Mutations in a minibinder directed at a Nocardioides barstar domain

The site on this barstar (barnase inhibitor) domain-containing protein from Nocardioides posed a mixed chemical problem. Small aliphatic side chains on its helices lay between positively charged arginines and the polar backbone of the N terminus, so a binder had to cover nonpolar surface while accommodating the charges and hydrogen-bonding groups around it. None of the binders described here was made or assayed, and all structures and binding effects were computed.

Target sequence: MTVLADLLAGVTGPGAYRWPTAPASYDAARVVCVAGRAGWRVTRLVAGPLEGRADLVAALGEALGVSGLHGHNLDALEERVRALPARPPLLLVCDDWAALATEHPRATRGALRVVTAHDEAPTVVLLLGDGPDLDLPDLGRR

Starting binder sequence: SMEAYEKMLEEIAKLDLPPEVRKLYEEFLKEVEGQKNEAIAFARVLDFAPEQIEESEESGDKESAEGFKKIMEVANRHLNKYIRENN

Folding the sequences together gives this model.
């Protein structure tokens, strides 16, 4: 089975994915390095300090490089994401997401859906380690 | 260039592995043959080994589990070197 390799080869496709069964040796920094060497545009999303929807929207806007974000709400984020020009896929890697997702599950799920919905500016979000289901697919499930 | 990955393969080839472990590993290598991206090639081995360890432990096959742990240890060491060299 080639779970991370399939993601890096483009087989997995855009979306937000959980990887609760990631090997212990795969921390976020290692995944970011490997993905970058594989040719991906990749960055780490730091979620530990985030305390709610507004913080999450701001962090995602920054990670995606959106301009003109005039509010830290899902509608504002969605408007800016839809306005992104076509680009190669972006990978966001996060291992400190569980606390935010537990406290604010609907906001987290909604923000992830918004940022991964643009077919011509695709984003993959990889959530490492245990955390709430969020009704997201898992890598390595079988 | 696949130089770092090939050095990992050479070291794994020298391991004293149970025949079943060697067979499954060689079948896996054949399945992933032809990969030109070194980082993806490393990722495939590091996806493969933990899955095999888990299956072996669930079936009570301790000898196979130890064999795949040796493969994973070698692969992790070479990946760490590869990461350091490429920053």
């Amino acid at each position: 089975m080639t779970v991370l390799a399939d993601l890096l080869a483009g087989v997995t496709g855009p979306g937000a994915y959980r990887w609760p069964t990631a090997p212990a040796s795969y921390d976020a920094a290692r995944v970011v390095c490997v993905a970058g060497r594989a040719g991906w545009r990749v960055t780490r999303l730091v979620a530990g300090p985030l305390e709610g929807r507004a913080d999450l929207v701001a962090a995602l806007g920054e990670a995606l490089g959106v301009s003109g974000l005039h509010g830290h709400n899902l509608d504002a984020l969605e408007e800016r994401v839809r306005a992104l020009p076509a680009r190669p896929p972006l990978l966001l890697v996060c291992d400190d997401w569980a606390a935010l997702a537990t406290e604010h599950p609907r906001a987290t799920r909604g923000a992830l859906r918004v940022v991964t919905a643009h077919d011509e500016a695709p984003t993959v979000v990889l959530l490492l380690g245990d955390g709430p289901d969020l009704d997201l697919p898992d890598l390595g499930r079988r | 260039s696949m130089e770092a990955y090939e050095k990992m393969l050479e070291e794994i080839a020298k391991l004293d592995l149970p025949p079943e472990v060697r067979k499954l590993y060689e079948e896996f290598l054949k399945e992933v043959e032809g990969q030109k991206n070194e980082a993806i090639a490393f990722a495939r081995v590091l996806d493969f080994a933990p899955e095999q360890i888990e299956e072996s432990e669930e079936s009570g096959d301790k000898e196979s589990a130890e064999g795949f742990k040796k493969i994973m240890e070698v692969a992790n060491r070479h990946l760490n070197k590869y990461i350091r060299e490429n920053n």

In the 87-residue starting binder, helix 3 lay against the target's N-terminal segment and reached its Pro23, Tyr26 and Ala38, while helix 4 faced the target helix bearing Arg30 and Arg37. Each mutant was derived from and compared with the best design so far, termed the incumbent, and its mutations were kept only if it replaced that design.

I40L was predicted to make the binder less potent than the incumbent at binding the target. Binder Ile40, in helix 3, had rested against target Leu8, Ala9 and Ala38, whereas the leucine mutant could not be placed reliably on the target. Since both side chains are hydrophobic and equal in size, the branching of isoleucine may have fitted this patch better.

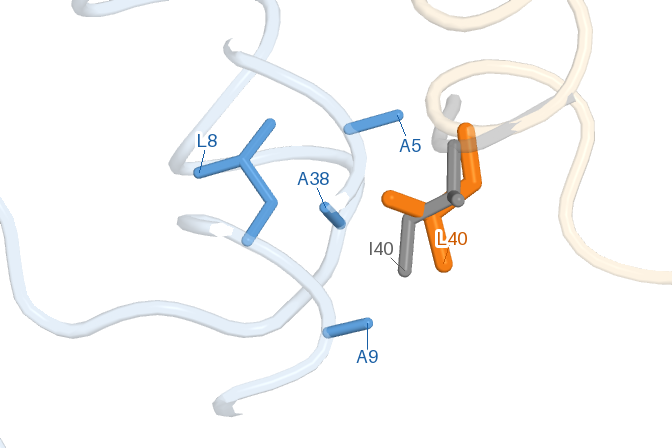
I40L, with the old side chain in gray, the new one in orange, and target Ala5, Leu8, Ala9 and Ala38 in blue. Only one of the repeated predictions is pictured each time, with dashes for its possible hydrogen bonds; the text counts only contacts that most of the models share.

The affinity prediction for R44Y was a large improvement over the incumbent. In helix 3, Tyr44 lay against target Thr2 and Ala5, just as Arg44 had. With the partners unchanged, a plausible explanation was that a rigid, neutral ring covered these small residues better than a flexible, charged chain. This mutant became the incumbent.

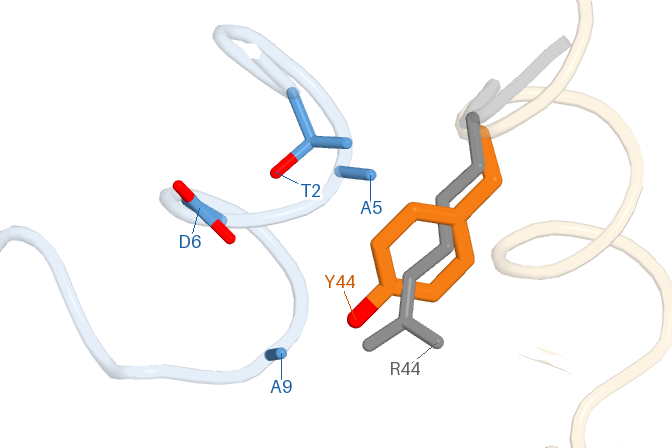
R44Y with target Thr2, Ala5, Asp6 and Ala9.

Modelled binding by the N76Y mutant trailed far behind that of the incumbent. Binder Asn76, in helix 4, had hydrogen-bonded to target Arg30, and no dependable bound arrangement emerged with tyrosine. The ring may have been too bulky for this polar contact.

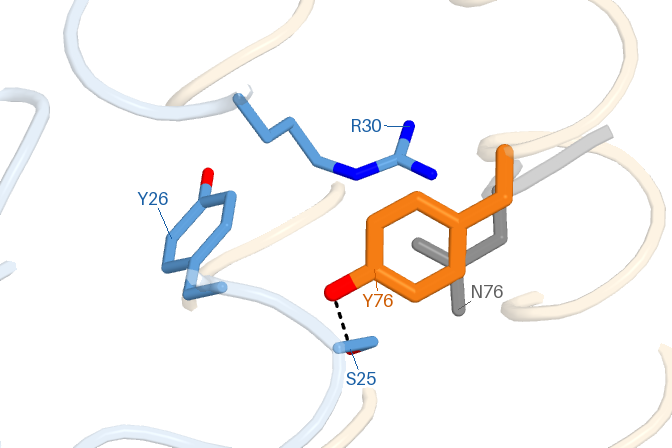
N76Y with target Ser25, Tyr26 and Arg30.

In silico, the affinity of the F28P/E51L mutant declined sharply relative to the incumbent. In helix 2, Pro28 lost the contact of Phe28 with target Thr2. In helix 3, Leu51 touched target Met1 and Arg141 but lacked the hydrogen bond from Glu51 to the Met1 backbone. Binder Ile40 also parted from target Ala38. Proline can disrupt a helix, but either mutation could have been responsible.

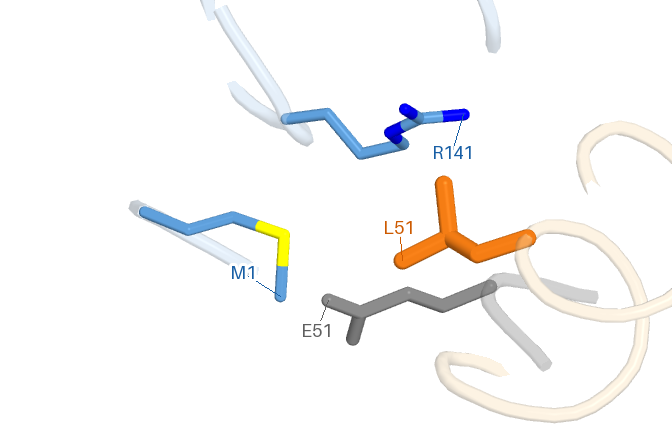
E51L with target Met1 and Arg141.

M72A and I83D together were expected to render the binder less potent than the incumbent. Both lay in helix 4, where position 72 had no persistent target contact before or after. Asp83 kept the contact of Ile83 with target Cys33 and added a salt bridge and a backbone hydrogen bond to target Arg37. Binder Asp47 gained a hydrogen bond to target Tyr26 and lost its packing against Val3. The added bonds did not explain the decline; removing two hydrophobic side chains may have cost more than they returned.

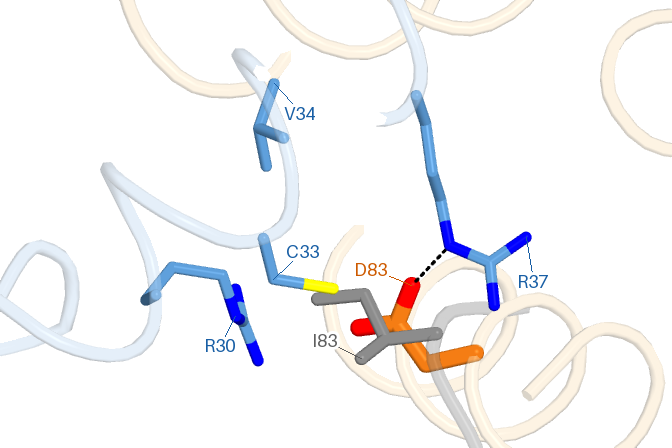
I83D with target Arg30, Cys33, Val34 and Arg37.

For F28I, the affinity prediction was a steep decline from the incumbent. Unlike Phe28, Ile28 did not stay in touch with target Thr2. New interactions elsewhere, including a salt bridge from binder Glu54 to target Arg141, did not compensate. The reach or shape of the aromatic ring seemed to matter more than hydrophobicity alone.

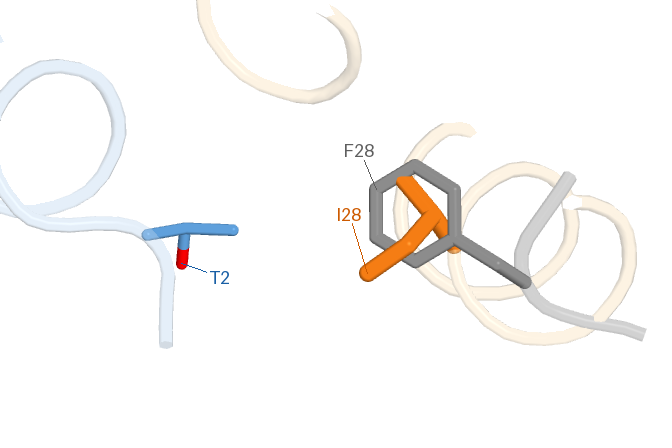
F28I with target Thr2.

Predicted binding by the F48A/L79D mutant fell far short of that of the incumbent. Ala48, in helix 3, lost the glancing contact of Phe48 with target Met1. In helix 4, Leu79 had nestled against target Arg30 and Val34, whereas Asp79 formed salt bridges with Arg30 and Arg37 and no longer covered the valine. Charge pairing may have been a poor exchange for nonpolar contact, although the loss of Phe48 could also have contributed.

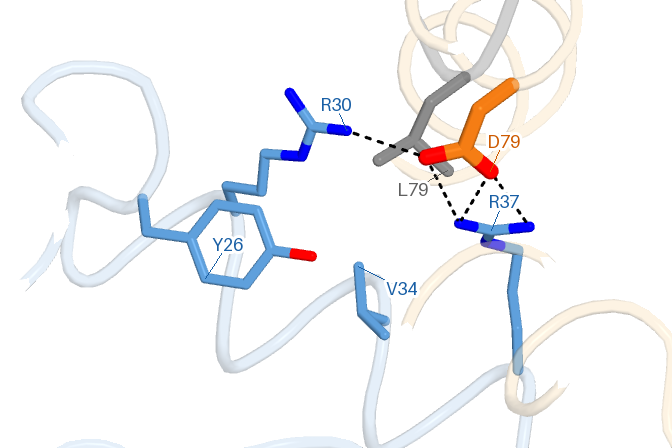
L79D with target Tyr26, Arg30, Val34 and Arg37.

In silico, the affinity of the A39D mutant dropped far below that of the incumbent. Binder Ala39, early in helix 3, had sat against target Arg37 and Ala38, and the placement of the mutant on the target was uncertain. Despite the nearby arginine, this spot probably offered too little room or solvent for a carboxylate.

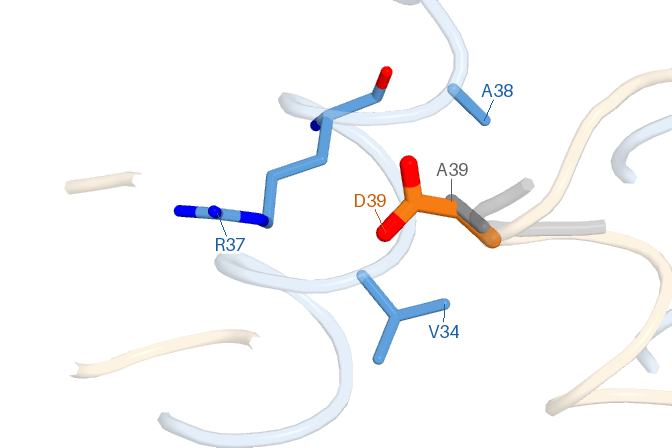
A39D with target Val34, Arg37 and Ala38.

F28D was predicted to leave the binder less potent than the incumbent. The contact with target Thr2 again disappeared, while binder Glu51 gained one with target Arg141. This supported a role for the phenyl ring, though the contacts did not explain why aspartate cost less than isoleucine.

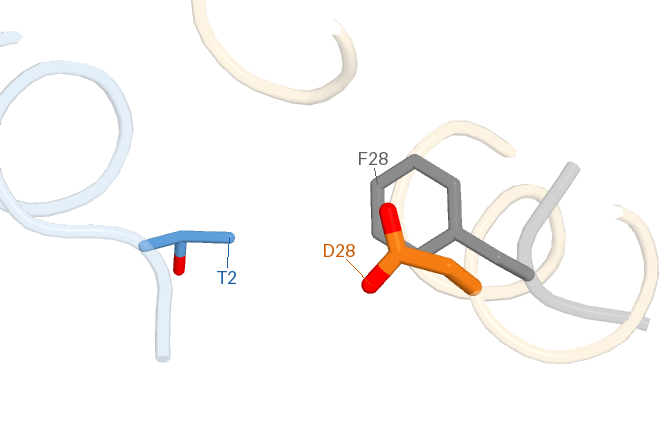
F28D with target Thr2.

The computed result for A43L was a decline in affinity from the incumbent. Ala43, in helix 3, had touched only target Ala5, and Leu43 additionally reached Leu4, Tyr26 and Val34. However, binder Asp47, one turn away, lost its packing against target Val3 and Leu4 and its hydrogen bond to the Leu4 backbone. The larger side chain apparently gained contacts at the expense of its neighbor.

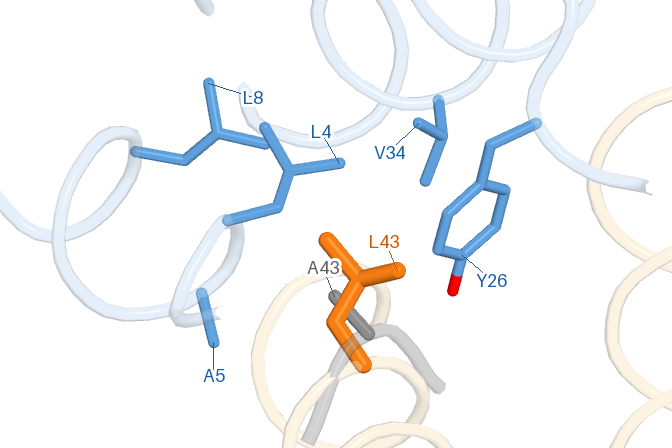
A43L with target Leu4, Ala5, Leu8, Tyr26 and Val34.

Modelled binding by the N76H mutant trailed that of the incumbent. His76 touched and hydrogen-bonded to target Ser25, giving up the bond that Asn76 had made to target Arg30. Together with the tyrosine result, this suggested that the position suited a compact side chain able to engage the arginine.

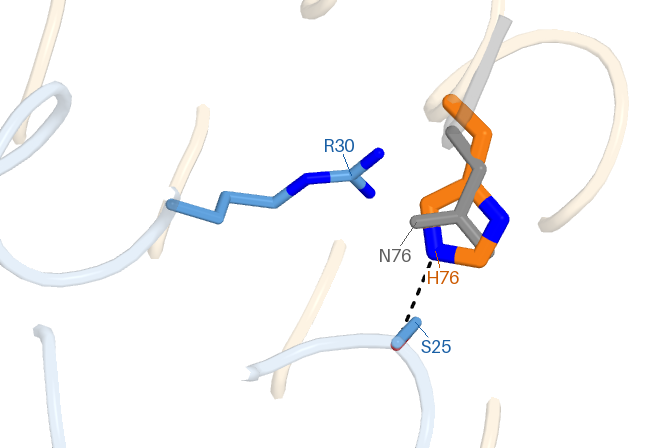
N76H with target Ser25 and Arg30.

In silico, the affinity of the P50I mutant improved over the incumbent. Ile50, in helix 3, met the target loop at Pro23, as the binder's proline had. Binder Tyr44 gained a hydrogen bond to target Asp6, and binder Asp47 traded its packing against target Val3 for contact and a hydrogen bond with Tyr26. Replacing proline restored a backbone amide hydrogen and may have let the helix settle more favorably. This mutant, carrying R44Y and P50I, became the incumbent.

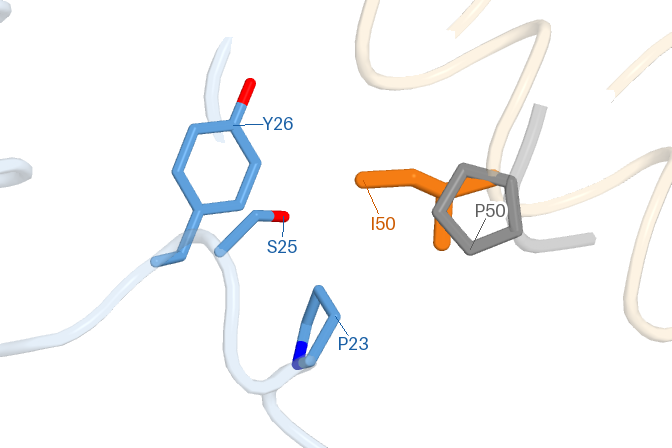
P50I with target Pro23, Ser25 and Tyr26.

F48L was expected to make the binder less potent than the incumbent. Phe48 and Leu48 each only grazed target Thr2, so the contacts offered no explanation. The ring may have helped support the binder's own fold.

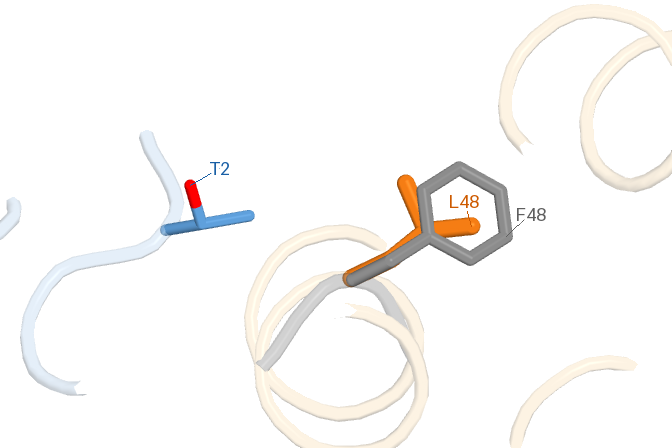
F48L with target Thr2.

The affinity prediction for L79N/Y82A was a large decline from the incumbent. Asn79 hydrogen-bonded to target Arg37 but abandoned the contacts of Leu79 with Arg30 and Val34. Also in helix 4, Tyr82 had lain along target Arg37 and made a backbone hydrogen bond to it, whereas Ala82 scarcely reached it. Elsewhere, binder Glu38 gained a salt bridge to target Arg37, binder Glu54 lost one to Arg141, and binder Leu46 left Tyr26. Reduced packing was a likely cause, but the two mutations were not separated.

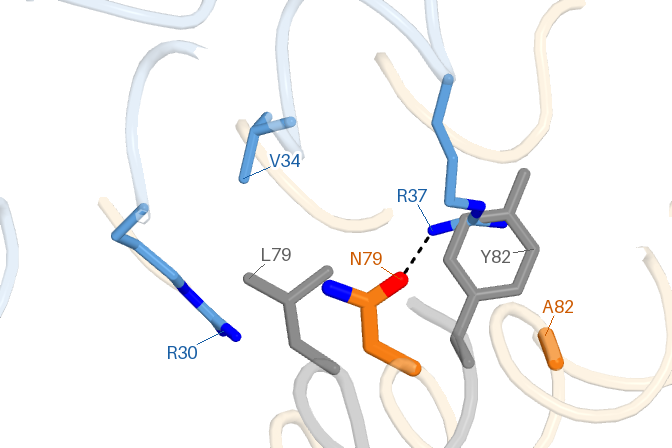
L79N and Y82A with target Arg30, Val34 and Arg37.

Predicted binding by the E51A/Y82L mutant lagged behind that of the incumbent. Glu51 had touched target Met1 and formed a salt bridge with Arg141, and Ala51 did neither. Leu82 still lay against target Arg37, but without the backbone hydrogen bond, and binder Asp47 lost its interactions with target Tyr26. Any of these losses could have contributed.

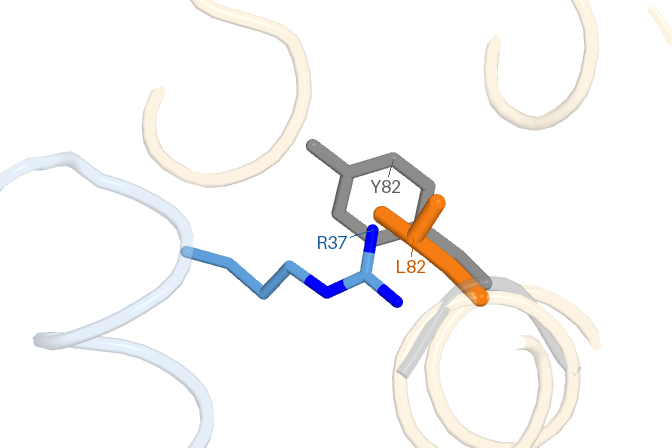
Y82L with target Arg37.

In silico, the affinity of the E51D/N76D mutant improved over the incumbent. Asp51 gave up the salt bridge with target Arg141 but stayed against Met1 and hydrogen-bonded to its backbone. Asp76 kept a backbone hydrogen bond to target Arg30 and replaced the side-chain hydrogen bond of Asn76 with a salt bridge, adding complementary charge without bulk. Either change or both could have produced the gain, and both were retained.

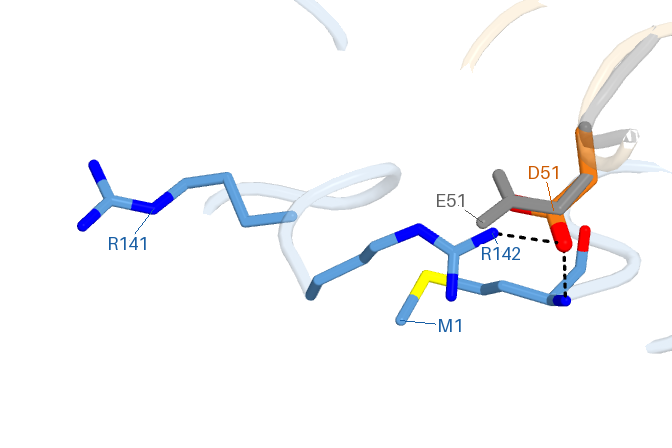
E51D with target Met1, Arg141 and Arg142.

The best design overall thus carried R44Y, P50I, E51D and N76D. It was predicted to bind far better than the starting design, and its interface was modelled with confidence.

Final binder sequence: SMEAYEKMLEEIAKLDLPPEVRKLYEEFLKEVEGQKNEAIAFAYVLDFAIDQIEESEESGDKESAEGFKKIMEVADRHLNKYIRENN

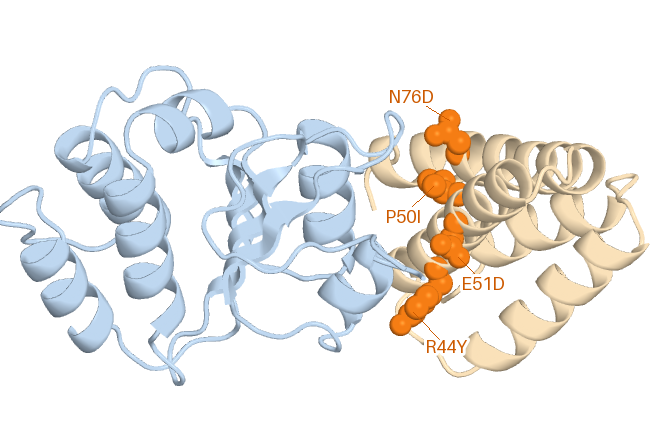
The final complex, with the target in pale blue, the binder in pale orange and side chains that differ from the start as orange spheres.

Along the target's N-terminal segment, the predictions favored aromatic binder residues: Tyr44 over target Thr2 and Ala5, Phe28 beside Thr2, and Phe48 despite its marginal contact. Binder Asp47 was never varied but appeared central, hydrogen-bonding to the backbone of target Val3, Leu4 and Ala5. Nearby on the binder, the predictions favored alanine at 39 and 43 and isoleucine at 40 and 50.

On the evidence of paired mutations, they also favored aspartate at binder positions 51 and 76, facing target Met1 and Arg30 respectively, with binder Leu79 covering target Val34 and binder Tyr82 alongside target Arg37. They disfavored charge at 39, leucine at 40 or 43, rings at 76 and loss of the ring at 28 or 48, as well as double mutants that made 79 or 83 polar or shortened 82. Additional salt bridges to the target's arginines did not improve predicted binding when they came at the cost of the binder's hydrophobic side chains.